How do you grip a set of helices where greasy side chains lie right beside charged ones? A binder has to cover the hydrocarbon while leaving the charges with water or a partner. That is the problem posed by this site on a SarA/Rot family transcriptional regulator from Staphylococcus.

Here is the target: MNHTEKKIISELKKRHNLKLNDILFLHHLKTTDSRRISLHKVKQSIDFSLMEIHKSLTALTENGIIGKERSTEDERKVFITITDEQEEKMTEVLENFKILIKDTIQS

And here is our starting nanobody: QVQLVESGGGLVQAGGSLRLSCAASGRIFNSDLAGWFRQAPGKEREFVAVVLGPDLFTDYAHSVKGRFTISRDNAKNTVYLQMNSLKPEDTAVYYCAVLRLATGSDGRWYWGQGTQVTVSS

Predicted structure:
Amino acid sequence: MNHTEKKIISELKKRHNLKLNDILFLHHLKTTDSRRISLHKVKQSIDFSLMEIHKSLTALTENGIIGKERSTEDERKVFITITDEQEEKMTEVLENFKILIKDTIQS
Amino acid sequence: QVQLVESGGGLVQAGGSLRLSCAASGRIFNSDLAGWFRQAPGKEREFVAVVLGPDLFTDYAHSVKGRFTISRDNAKNTVYLQMNSLKPEDTAVYYCAVLRLATGSDGRWYWGQGTQVTVSS
Repeated sequence: MNHTEKKIISELKKRHNLKLNDILFLHHLKTTDSRRISLHKVKQSIDFSLMEIHKSLTALTENGIIGKERSTEDERKVFITITDEQEEKMTEVLENFKILIKDTIQS
Repeated sequence: QVQLVESGGGLVQAGGSLRLSCAASGRIFNSDLAGWFRQAPGKEREFVAVVLGPDLFTDYAHSVKGRFTISRDNAKNTVYLQMNSLKPEDTAVYYCAVLRLATGSDGRWYWGQGTQVTVSS
């Protein structure tokens, strides 16, 4: 039971190069059930600070798990984009996280 | 530091329902893993249900899936387990547990003292 938190965090970094907040962010995006998500709407609905949102958006984009684009009509509008391949990767990451939690709790 | 106190256990006939509550003395955060475990006489403690955040991730042991529902109320710092269609094999002491996952946490599981659930046939 000791160090369960460190084991989970270490495995997230090892397997996916992600932090816990990035998993929470991905889950939030998945629950929207959309392939083009307004960043403004995410800022209004997620219980993250602006700094936390920026960090997760950057990490997930750099890992290629999500994309982002600016509106051609209004560059202030930023959208998170998810391709079919990225949706498969998001699902895989979230399922692997579920397995990691189960394995760590049950060991 | 968090102290957990379970309530809502008791004796119930098979097919009945109970709702367990777990009151926390301190705040439970969205980054905390909250769950229920149980231990029957002569058996090892086993996982029952877990939730991360208010609605971010839930999972259940196969034996209880479809019958039990875990939930949490952050405003009340309380975790619940709704147990429906109870069976004699659900008889056990049920423990609430919280694991801090945030950076800088002590990495400890915090456990309640347990509440007895007895399901008679």

Numbering runs sequentially along each chain, with no antibody scheme. All structures are computed, and every verdict on binding comes from a predicted assessment of the interface, with nothing measured. Mutations are always in the nanobody, and each variant is compared with its parent, the best design so far.

Here's the takeaway for L56→Y with W109→V: predicted binding deteriorates. In the parent, CDR2's L56 rests against target H27, and CDR3's W109 covers target M1 and I105. Valine offers much less surface than tryptophan, but the variant cannot be placed reliably, so either mutation could be responsible. We keep the parent.

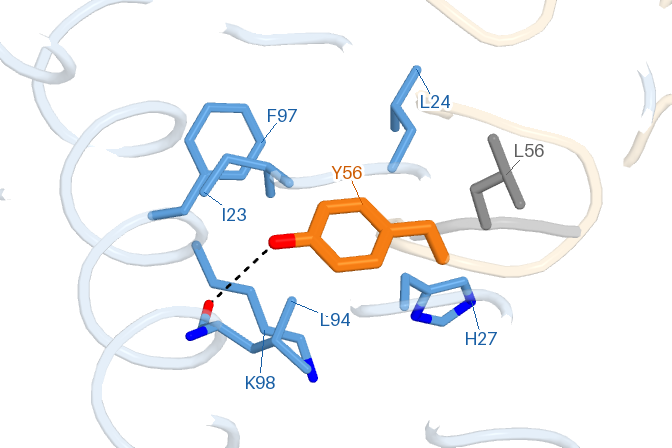
L56→Y near target H27 and F97, with the old side chain gray, the new one orange and target residues blue. In every panel, a dashed line is a polar contact in that particular model; some don't hold up in repeat predictions, and the text doesn't count them.

L99→S and A102→S, when placed in the parent's CDR3, shift predicted binding unfavorably. L99 lies against target T4, while A102 has no lasting partner. A small hydroxyl side chain may be a poor substitute for leucine's hydrocarbon, though no dependable pose emerges to confirm that.

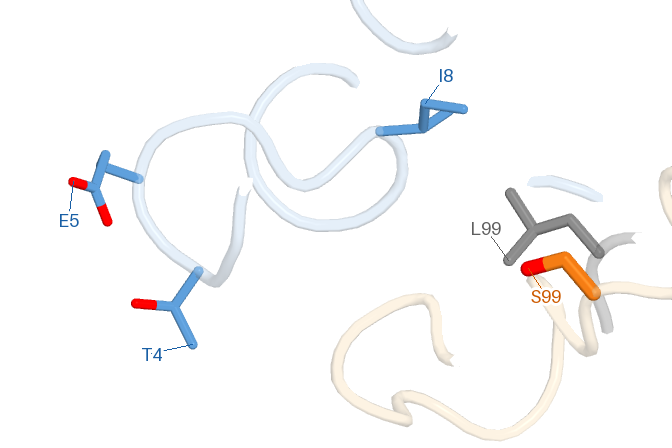
L99→S beside target T4, E5 and I8.

In the R100→P, A102→G variant, predicted recognition of the target about equals the parent's. Arginine and proline alike only graze target E5, and CDR3 position 102 stays uninvolved, which may explain the tolerance. The nanobody's L99 picks up target E5, but neither mutation is kept.

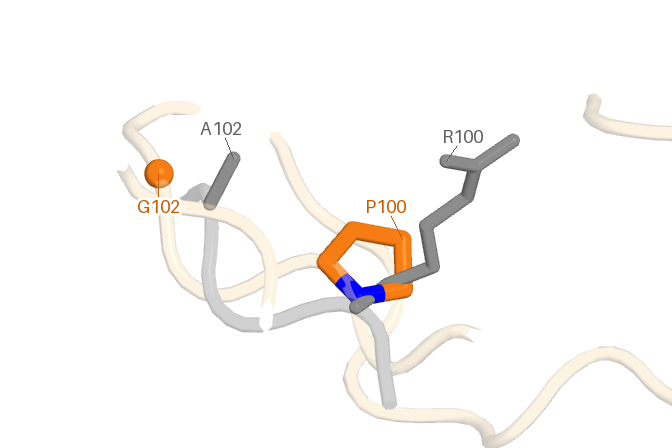
R100→P and A102→G, with no target residue close enough to draw.

Our model estimates that L33→Q with L99→F greatly diminishes binding. CDR1's L33 sits against target I101 and I105, where a polar amide would plausibly be unwelcome, and phenylalanine adds bulk near target T4. With the new pose uncertain, we cannot apportion the loss.

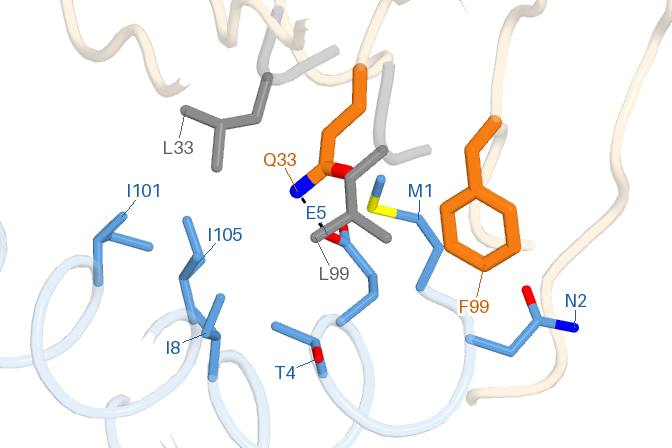
L33→Q and L99→F with target T4, E5, I101 and I105.

For D55→R with L99→Y, the takeaway is that predicted binding declines. One mutation reverses a CDR2 charge that just brushes target H27; the other replaces the leucine on target T4 with a large ring. No trustworthy arrangement of the complex is available to explain the result.

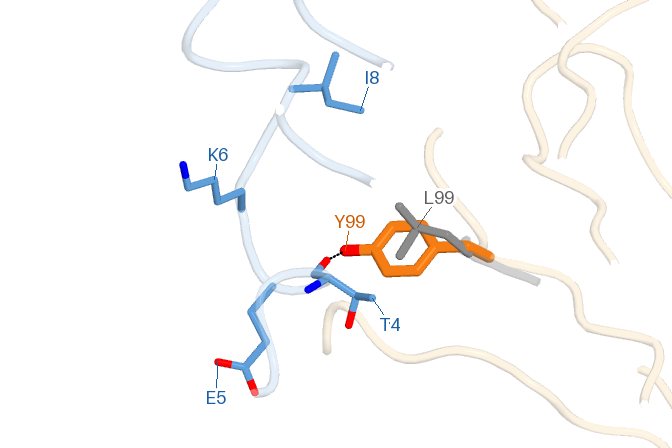
L99→Y near target T4, E5, K6 and I8.

Put V50→I and G107→Y into the parent, and computed binding shifts unfavorably. CDR2's V50 is at the fringe of target I105, and CDR3's G107 at the fringe of target E5. Larger side chains might reach farther or simply crowd, and the modelled placement is too doubtful to say.

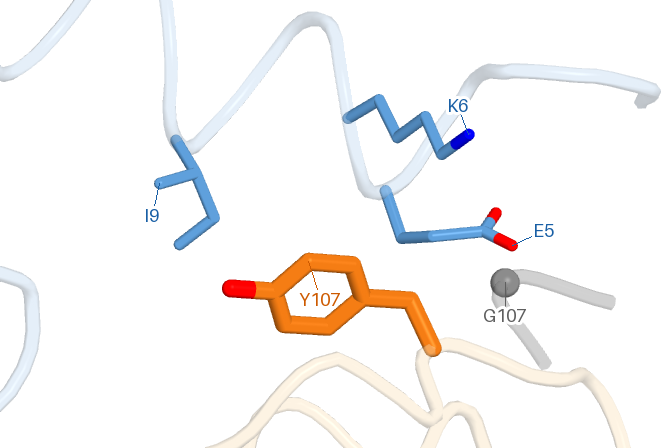
G107→Y near target E5, K6 and I9.

In the N30→D, F57→Y variant, predicted recognition improves over the parent. CDR2's ring at 57 keeps target K98 and I101, adds K102, and now hydrogen-bonds to that lysine's backbone, which tyrosine's hydroxyl makes possible. The nanobody's P54 also gains a backbone hydrogen bond to target H27. In CDR1, a glancing contact with target D47 becomes a meeting of like charges. Tyrosine looks the likelier contributor, but the mutations arrive together, and both go into the new parent.

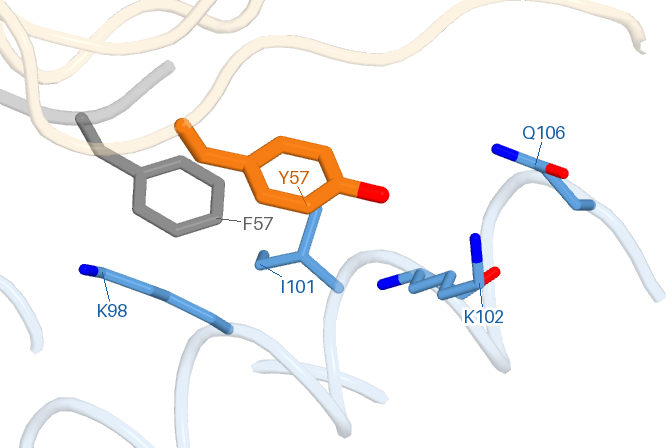
F57→Y with target K98, I101, K102 and Q106.

Our model estimates that R27→L with L52→M leaves binding about unchanged. CDR1 loses its salt bridge to target D47, while methionine takes over leucine's CDR2 contact with target F97, as a flexible nonpolar chain can. Hydrophobic contacts elsewhere come and go, perhaps balancing out. The parent stays.

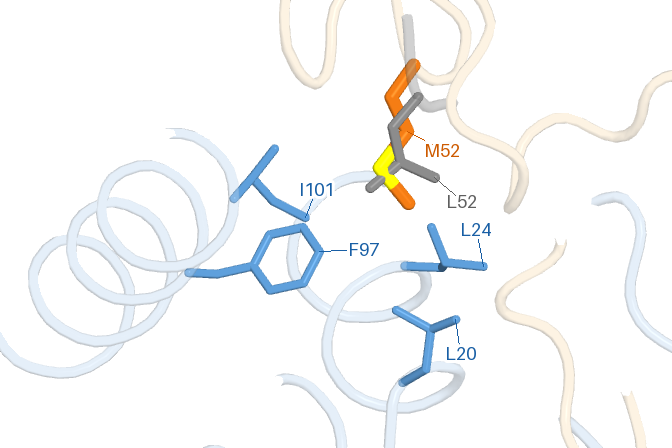
L52→M among target L20, L24, F97 and I101.

The message from Y57→W with L99→A is that predicted binding deteriorates sharply. Tryptophan removes the hydroxyl at target K102 and enlarges the ring; alanine removes most of the side chain that meets target T4 and E5. Either could hurt, and the variant has no convincing pose.

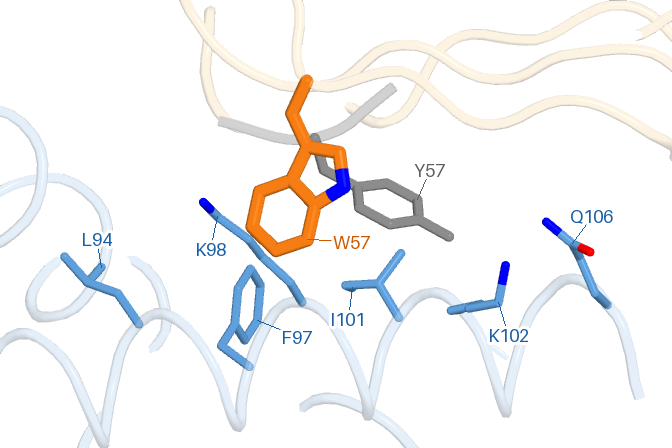
Y57→W, overlaid on the parent's pose, near target K98, I101 and K102.

R27→L and G107→R, introduced together, move predicted binding in an unfavorable direction. CDR3's new arginine reaches target I9, without forming a salt bridge to nearby E5. CDR1 loses both its salt bridge and its like-charge contact with target D47. Since R27→L was tolerated alongside L52→M, suspicion leans toward the arginine at 107.

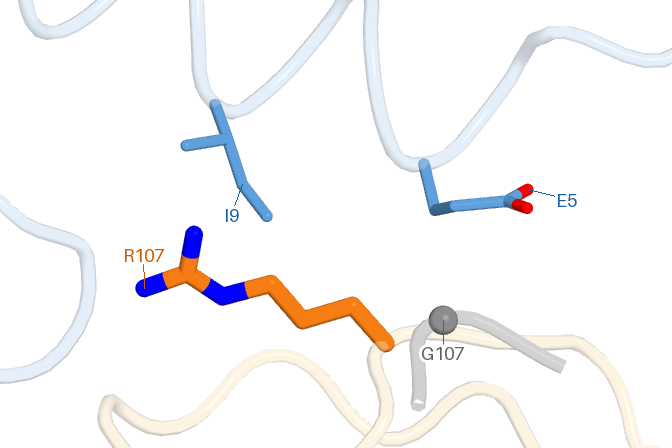
G107→R beside target E5 and I9.

With L99→V and G107→R, predicted recognition is far poorer than the parent's. The shorter valine keeps target E5 but lets go of T4, and arginine merely skims E5. Meanwhile the nanobody's W109 loses target I105, and W111 loses target M1, suggesting a disturbance beyond the mutated positions.

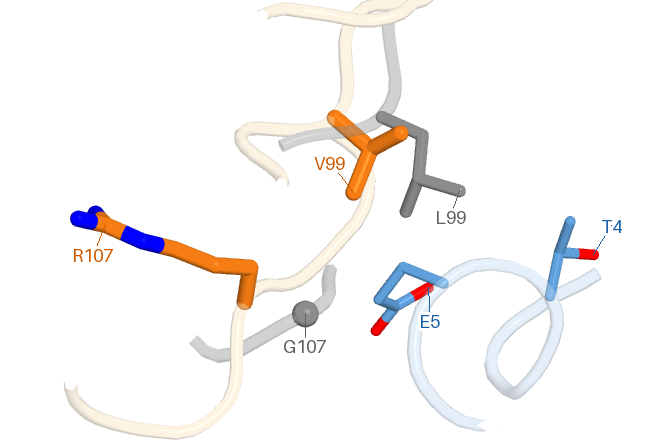
L99→V and G107→R near target T4 and E5.

The model estimates that Y57→F with W109→Y diminishes binding. Phenylalanine keeps the ring's contacts but cannot hydrogen-bond to the backbone of target K102. Tyrosine at 109 stays on target M1, but trades the hydrogen bond to its backbone, and the contact with I105, for packing and a hydrogen bond at T4. This fits a useful hydroxyl at 57 without isolating it.

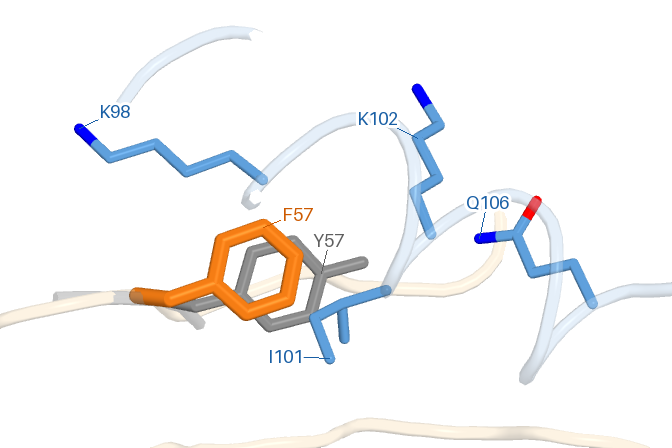
Y57→F with target K98, I101, K102 and Q106.

Here's the takeaway for D30→N with A34→M, both in CDR1: predicted binding roughly holds steady. Asparagine removes the like-charge pairing with target D47, and position 34 stays off the interface. A few contacts elsewhere slip, including the hydrogen bond from the nanobody's D59 to target Q106. The aspartate seems dispensable, though we retain the parent.

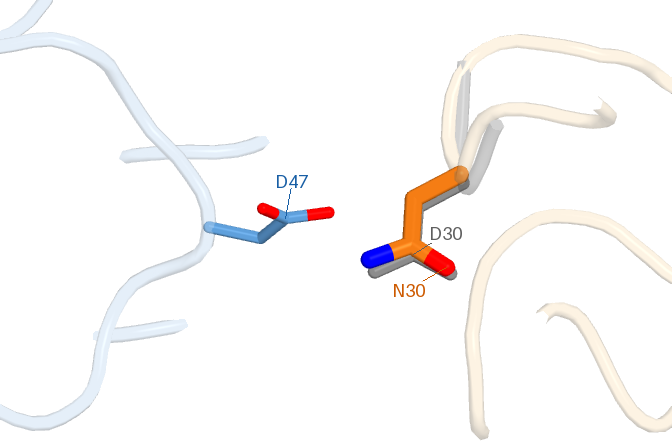
D30→N next to target D47.

L99→T and W109→E, when placed in the parent, leave predicted binding about where it was. Threonine holds target E5 and loses T4. Glutamate gives up target I105 and approaches E5's like charge, yet keeps M1 and hydrogen-bonds to the backbone of N2. That bond may compensate, but the contacts don't fully explain the tolerance. Neither mutation is carried forward.

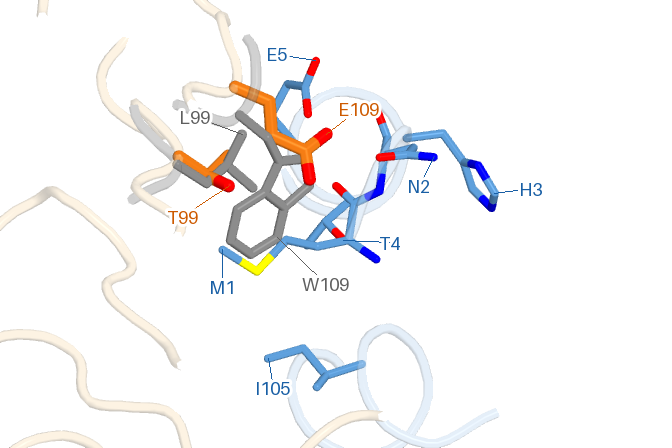
W109→E and L99→T with target M1, N2, T4, E5 and I105.

In the L33→F, Y57→W variant, predicted recognition falls far below the parent's. Both mutations enlarge side chains facing the same target helix, position 33 at I105 and position 57 at K98, I101 and K102. Crowding is a reasonable guess, although no reliable pose supports it.

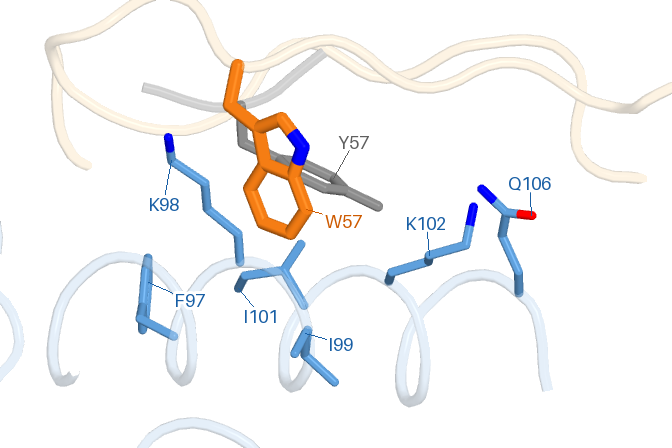
Y57→W, overlaid on the parent's pose, near target F97, K98, I101 and K102.

Our model estimates that R27→A with L99→Y weakens binding. Alanine gives up the salt bridge to target D47. Tyrosine, despite its size, keeps only E5 of leucine's target partners, and the nanobody's W111 comes off target M1. The ring may fit badly, though its effect isn't separated from the lost bridge.

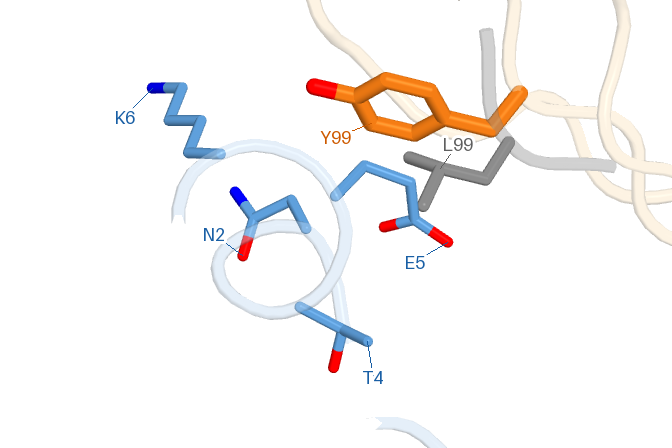
L99→Y near target N2, T4, E5 and K6.

The takeaway for R100→P with T103→D is that predicted binding improves. CDR3's T103 has no steady partner, whereas aspartate lies against target K19 and forms a salt bridge with it. Proline drops a marginal contact with target E5. Elsewhere, the nanobody's S31 gains target L20, L101 gains target I8, and D55 makes a backbone hydrogen bond to target H27. R100→P was neutral alongside A102→G, which points toward the aspartate, though proline may help shape the loop. We keep both.

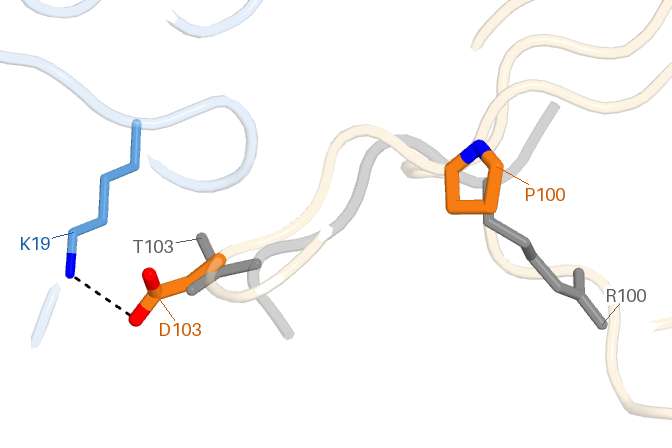
T103→D and R100→P with target K19.

That gives the best design overall, carrying N30→D, F57→Y, R100→P and T103→D: QVQLVESGGGLVQAGGSLRLSCAASGRIFDSDLAGWFRQAPGKEREFVAVVLGPDLYTDYAHSVKGRFTISRDNAKNTVYLQMNSLKPEDTAVYYCAVLPLADGSDGRWYWGQGTQVTVSS

Its predicted binding is far better than the starting nanobody's, with moderate confidence in the modelled interface.

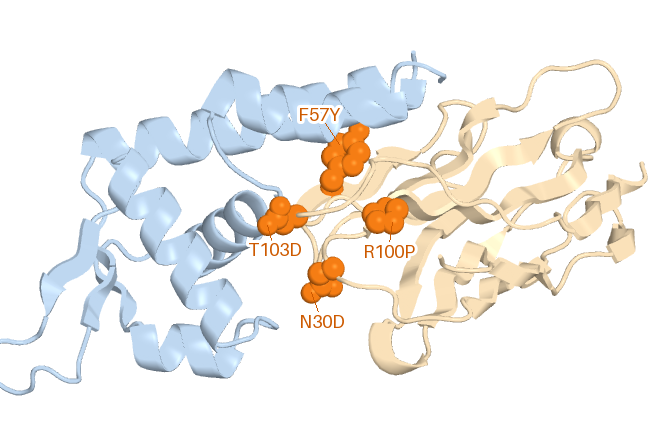
The final complex, with the target pale blue, the nanobody pale orange and side chains that differ from the start as orange spheres.

So what does this target want? The predictions favor nonpolar side chains over its hydrophobic patches: the nanobody's L33 on target I101 and I105, L52 and L56 on target F97, L101 on target I8, I9 and L20, and W109 with framework aromatics around target M1 and I105. Around these, they favor well-placed polar partners: the nanobody's D103 for target K19, D59 for target K102, and the CDR2 backbone for target H27. At binder position 57 they favor tyrosine along target K98, I101 and K102, although its hydrogen bond does not persist in the final model.

Binder position 99 is safest as leucine, with threonine tolerated alongside glutamate at 109. The predictions discourage rings at 99, tryptophan at 57, glutamine or phenylalanine at 33, and large residues at 107, remembering that each was tested with a second mutation. In short, they favor preserving the hydrophobic fit and pairing the charges at its rim.